The target is a type II toxin-antitoxin system mRNA interferase toxin of the RelE/StbE family.

Target sequence: MRLYFTSHFRRVFKQRCRKNQKLKIKIDRQIDLFQNNISHQSLRVHKLKGERINESAFWIEGNLRIVFVKDKQDLILTDIITHDEY

Starting minibinder sequence: NSLSAFFDEYDDDNAVYIPSDASEEDIVRILKKIHPLMGPTADVVVKDKKAGKTRYLTFVFKKDGTPVLESEEVVDN

Modelled complex:
């Protein structure tokens, strides 16, 4: 699967990982797992209810998730959110 | 390089960051798919590893959501 990133995802990634090396490592690991196996059980992939487009999320740690859109073989990462934000 | 190094180059609220080897057809398809998340324009940052260049593209969306390439700037890495 090919990864693409929005500028919003970029900003949130940099902000959340600022002074948080452990979270950075965990996000890198989970993105790698997701890219190689989108259906891996540990990712807990699920659809989000959204008004704009069909988005889904996969689990990182605690209540953090990455929001994405899938189109054919392409995965577009759009946001990093907490469970409370969606 | 690392995800952080890739993200350091350009910051735009409507940009899409695309790894190398994406065709124009792929870019157009992706922009159509995510158009509802973007404003009336979209910036695209493409790293071309083969040429050692970075391309900065600006698209304008028509009323039907079709992206049309408006400008391109190419910078050497």

All structures and outcomes described here are computed predictions, and no binding has been measured.

## Variant 1: L37W

Predicted affinity after L37W stands below that of the starting design, our first baseline. Leu37, in the binder's second helix, rests against the target's Arg52, Ile53 and Thr78. With tryptophan there, the binder cannot be placed reliably, which suggests that the site has too little room for an indole ring.

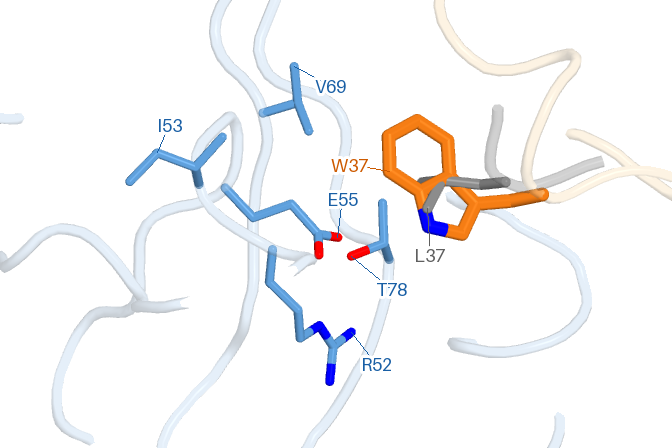
L37W, with the old side chain in gray, the new one in orange, and target residues including Arg52, Ile53 and Thr78 in blue. Dashes in these pictures mark polar contacts in a single prediction; the discussion ignores those that don't recur across predictions.

## Variant 2: R29K

The interface modelled for R29K is likely worse than the baseline's. Arg29, in the binder's second helix, forms salt bridges with the target's Asp71 and Asp74. Lysine keeps the charge but yields no dependable complex, perhaps because its amine spans the carboxylates less well than arginine's broad guanidinium group.

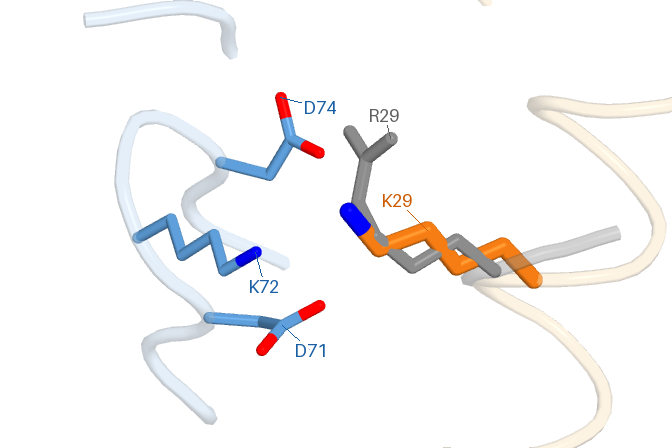
R29K beside target Asp71, Lys72 and Asp74.

## Variant 3: S4Q

If S4Q is made, the variant is expected to roughly match the baseline, which is retained. Ser4, in the binder's first helix, only grazes the target's Phe13 and Lys24. Glutamine reaches Phe13 more fully, but losses elsewhere, including the salt bridge from binder Asp13 to target Arg11, may cancel the gain.

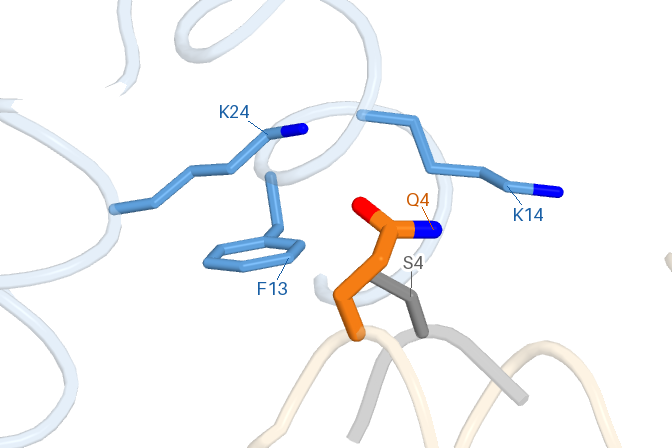
S4Q with target Phe13, Lys14 and Lys24.

## Variant 4: A22I

Taken alone, A22I is predicted to bind about as tightly as the baseline and is not kept. The binder's loop alanine skims the target's Arg2 and Tyr4, whereas isoleucine settles against Tyr4. Salt bridges to target Arg10 and Arg11 are lost elsewhere, possibly offsetting the added packing.

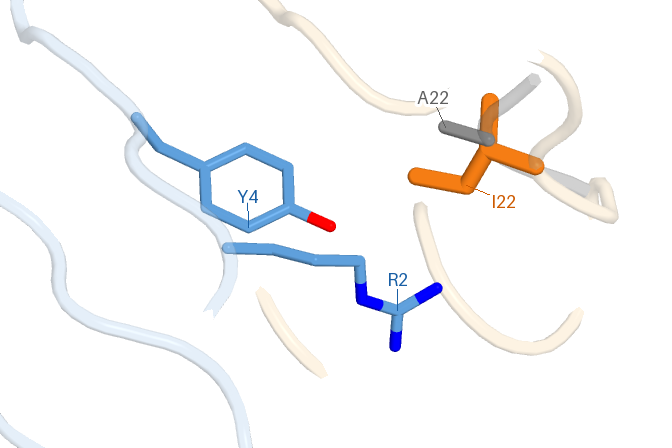
A22I near target Arg2 and Tyr4.

## Variant 5: D11Q

D11Q is computed to be about neutral for binding, so the baseline stands. The binder's loop residue Asp11 pairs with the target's Arg10 and Arg11, while glutamine makes no lasting contact. These salt bridges seem to contribute little, as is common where water competes for charged groups.

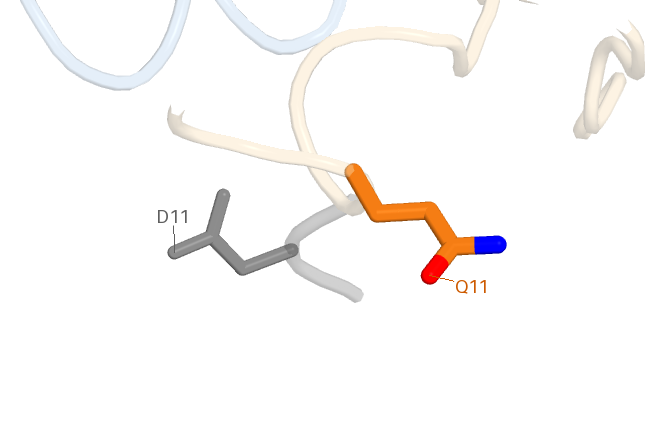
D11Q, with the old binder superimposed on the new pose.

## Variant 6: K33L

With K33L in place, the modelled target is engaged about as well as by the baseline, and lysine stays. Both side chains lie against the target's Val69 and Asp71 from the binder's second helix. Lysine's hydrocarbon stem may therefore matter more here than its charge.

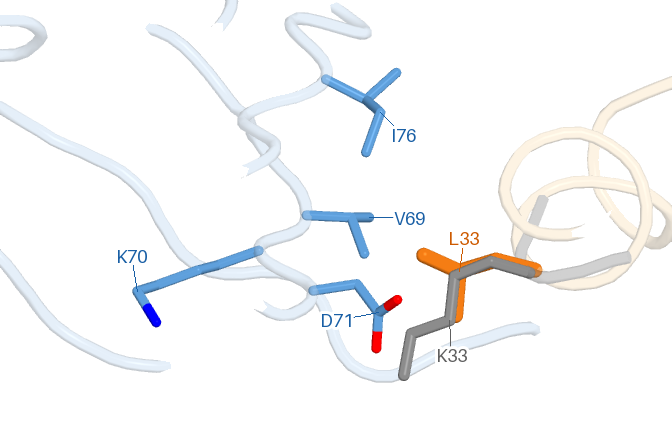
K33L beside target Val69, Lys70, Asp71 and Ile76.

## Variant 7: P36F

Expected affinity after P36F is roughly level with the baseline's, and the mutation is set aside. Pro36, in the binder's second helix, touches the target's Arg52 and Ile53. Phenylalanine meets target Asn54 and Glu55 instead, and binder Leu37 also leaves Arg52 and Ile53, apparently an even trade.

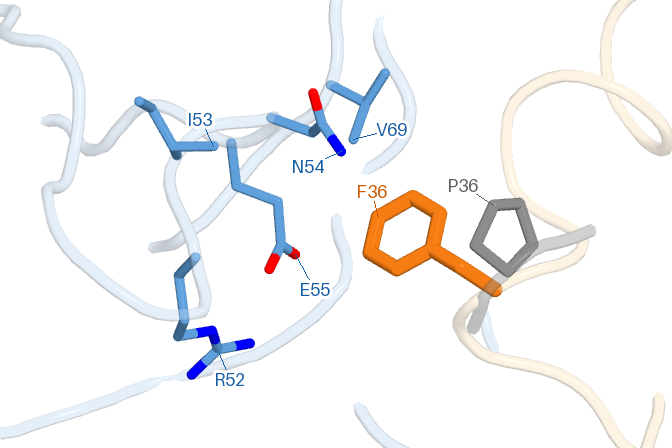
P36F with target Arg52, Ile53, Asn54 and Glu55.

## Variant 8: R29N

The computed interface for R29N is likely poorer than the baseline's. No convincing complex emerges once the binder gives up Arg29. Asparagine is short and neutral, so it cannot replace the salt bridges to the target's Asp71 and Asp74.

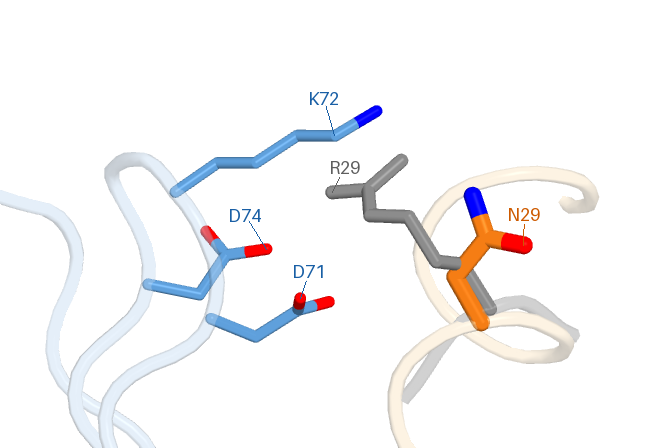
R29N near target Asp71, Lys72 and Asp74.

## Variant 9: Y10L

If Y10L is made, the variant is predicted to outperform the baseline, and it becomes the new one. The binder's loop tyrosine only brushes the target's Arg10, whereas leucine nestles against it. Binder Asp13 also switches from target Arg11 to Lys14, and new backbone hydrogen bonds join the binder to target Arg10 and Asp28. The benefit may lie in this rearrangement as much as in leucine's own contact.

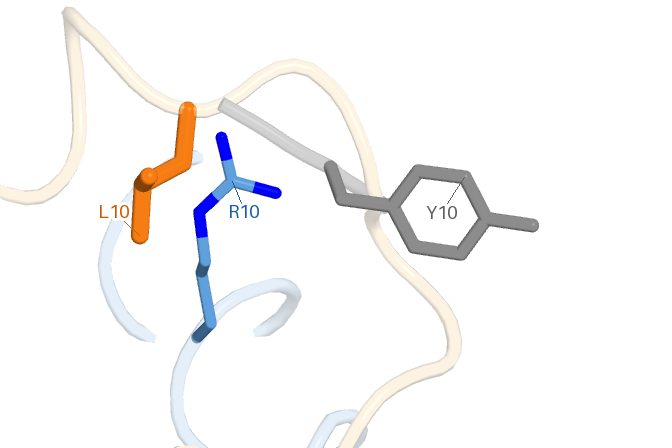
Y10L beside target Arg10, with the old binder superimposed on the new pose.

## Variant 10: F7M

On its own, F7M may well bind less tightly than the baseline, according to the prediction. Phe7, in the binder's first helix, sits among the target's Phe5, Phe9, Arg10 and Phe13. Methionine leaves the binding mode uncertain. Although hydrophobic, its flexible chain probably fills this aromatic cluster less well than a flat ring.

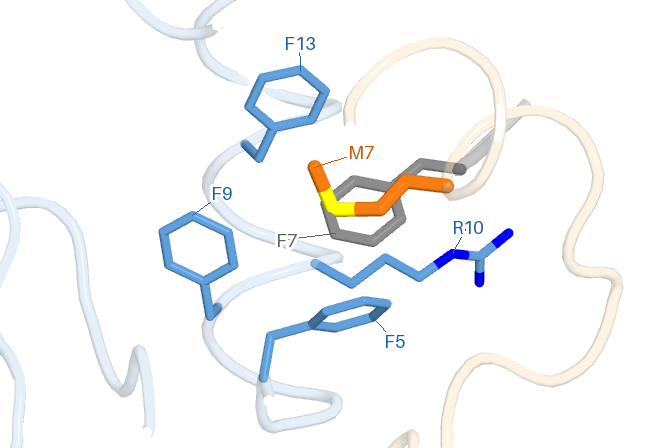
F7M among target Phe5, Phe9, Arg10 and Phe13.

## Variant 11: I18V

I18V is predicted to be strongly favorable for binding and joins Y10L in the baseline. Both residues contact the target's Tyr4 from the binder's first strand. With valine, binder Val16 also reaches Tyr4 and binder Asp13 regains target Arg11, though the first helix loses some contacts. The smaller side chain may let the strand seat better, but the contacts do not fully explain so large a gain.

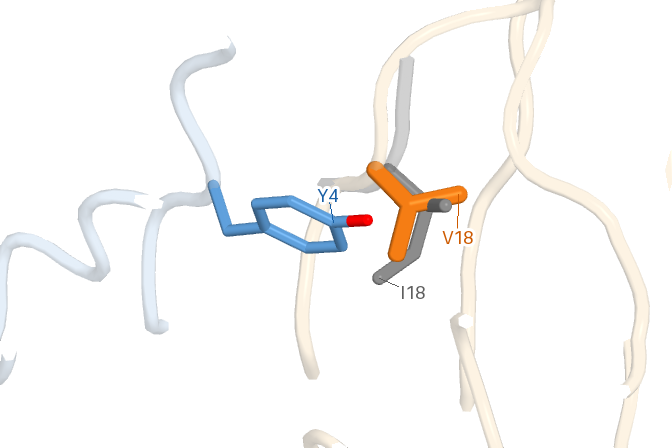
I18V against target Tyr4.

## Variant 12: P19M

With P19M in place, the target is expected to be engaged better than by the baseline, and the mutation is carried forward. The binder's loop proline touches the target's Arg2 and Tyr4, while methionine reaches target Phe5. Binder Leu3 and Phe6 gain contact with that ring too, suggesting that better hydrophobic burial outweighs the salt bridges lost to target Arg2 and Arg11.

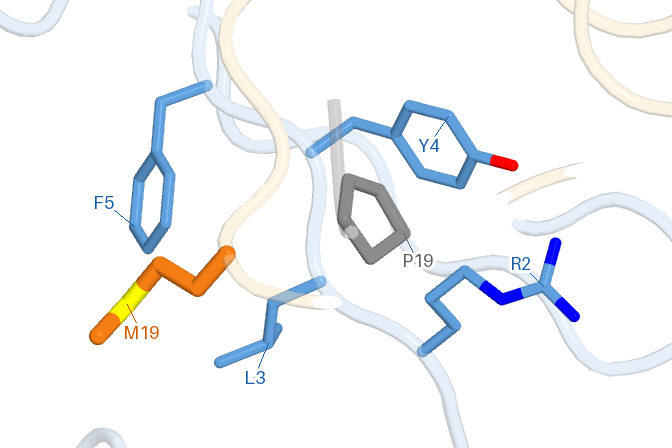
P19M with target Arg2, Leu3, Tyr4 and Phe5.

## Variant 13: Y17E

Computed affinity after Y17E falls below the baseline's. Tyr17, in the binder's first strand, makes a main-chain hydrogen bond with the target's Phe5 and lies across Phe5, Thr6, Ser7 and Arg10. Glutamate keeps that bond and adds a salt bridge to Arg10, which apparently cannot repay the lost ring packing.

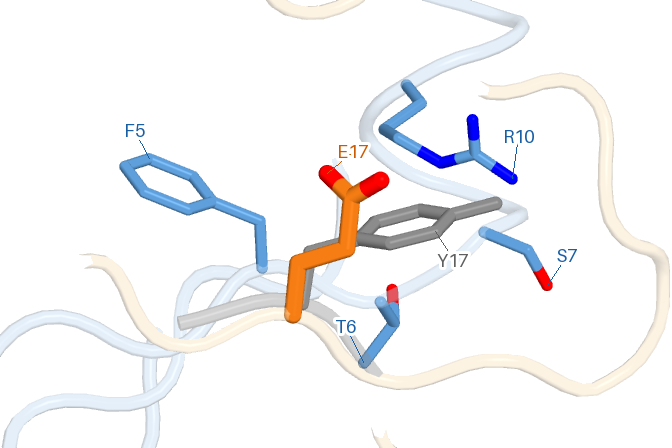
Y17E beside target Phe5, Thr6, Ser7 and Arg10.

## Variant 14: I34Y

The interface predicted for I34Y is far worse than the baseline's. Ile34, in the binder's second helix, fits against the target's Val69 and Ile76. Tyrosine keeps both and hydrogen-bonds to target Asp71, but binder Ala15 loses its hydrogen bonds to target Ser7. The extra bulk seems to disturb the strand pairing.

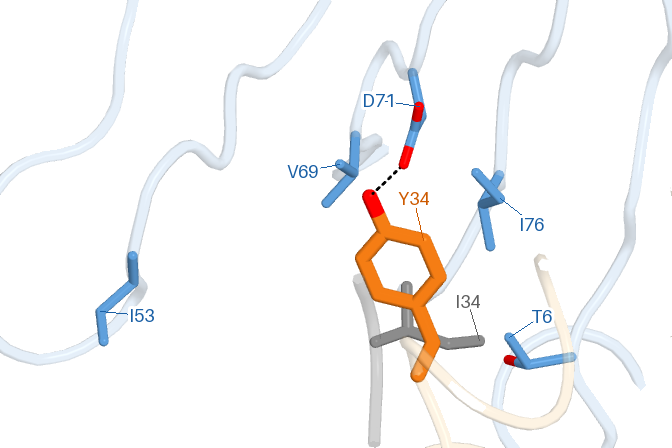
I34Y among target residues including Val69, Asp71 and Ile76.

## Variant 15: I34W

If I34W is made, the baseline is expected to remain by far the better binder. Tryptophan keeps target Ile76, leaves Val69, reaches Tyr4 and Asp71, and hydrogen-bonds to Asp74. The binder shifts, and its Ala15 again loses the main-chain bond to target Ser7, reinforcing the inference that a large ring does not fit.

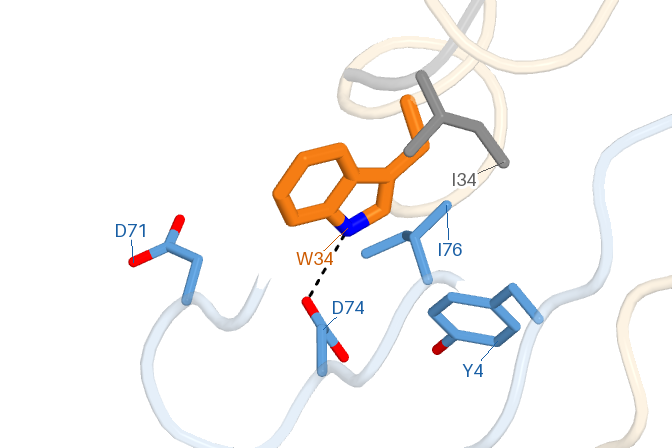
I34W with target Tyr4, Asp71, Asp74 and Ile76, the old binder superimposed on the new pose.

## Variant 16: L10Y

Taken alone, the reversion L10Y is predicted to bind more tightly than the baseline and is adopted. Both residues make a backbone hydrogen bond with the target's Arg10. Leucine's packing there disappears, as does the contact of binder Phe6 with target Phe5, so the contacts do not explain the gain. The loop's preference may have changed with I18V and P19M present.

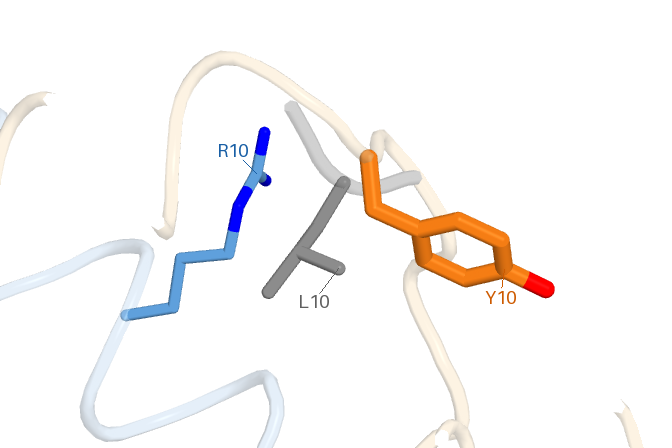
L10Y beside target Arg10.

## Variant 17: R29D

R29D is modelled as unfavorable for binding relative to the baseline. Aspartate pairs with the target's Lys72, relieving the clash of like charges that binder Arg29 has there. It also forfeits the salt bridges to target Asp71 and Asp74, which appear to be worth more.

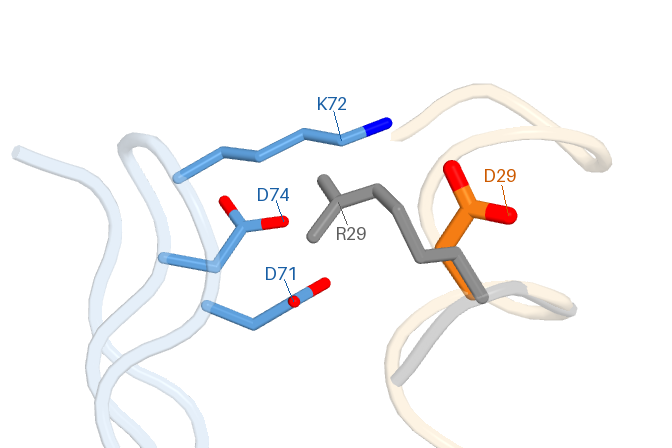
R29D with target Asp71, Lys72 and Asp74.

## Variant 18: M19G

With M19G in place, predicted engagement of the target is worse than the baseline's. Glycine loses methionine's contact with the target's Phe5 and scarcely reaches target Leu3, while binder Ala22 leaves target Tyr4. Lost packing and a looser loop are both plausible causes.

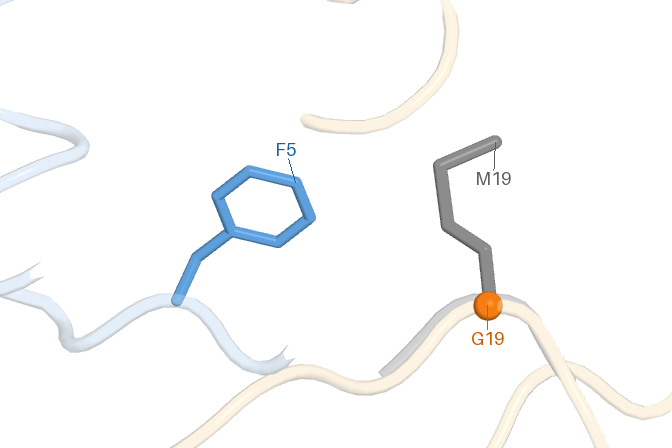
M19G near target Phe5.

## The resulting design

The best design carries I18V/P19M and is predicted to bind far better than the starting one.

Final sequence: NSLSAFFDEYDDDNAVYVMSDASEEDIVRILKKIHPLMGPTADVVVKDKKAGKTRYLTFVFKKDGTPVLESEEVVDN

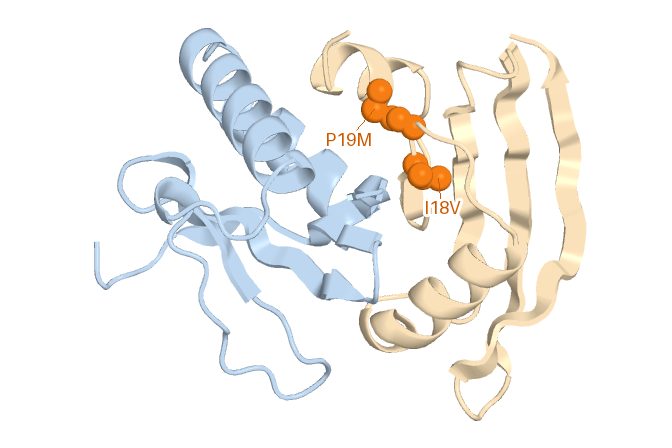
The final complex, with the target in pale blue, the binder in pale orange and the I18V/P19M side chains as orange spheres.

The predictions favor a binder that covers the target's aromatic residues and pairs with its backbone. Binder Phe7 supplies a ring for the cluster of target Phe5, Phe9 and Phe13. Binder Ala15 and Tyr17 bond to the main chain of target Ser7 and Phe5, with the tyrosine ring adding packing. Position 18 favors a compact valine against target Tyr4, and position 19 a long hydrophobic methionine against target Phe5.

In the binder's second helix, the predictions favor arginine at 29 for target Asp71 and Asp74, and medium-sized aliphatic residues at 34 and 37 for target Val69, Ile76, Ile53 and Thr78. Binder positions 4, 11, 22, 33 and 36 tolerate the one mutation tried at each, and the preference at 10 depends on context. The changes to avoid are large rings at 37 and especially 34, loss of the rings at 7 and 17, glycine at 19, and replacement of Arg29, even by lysine.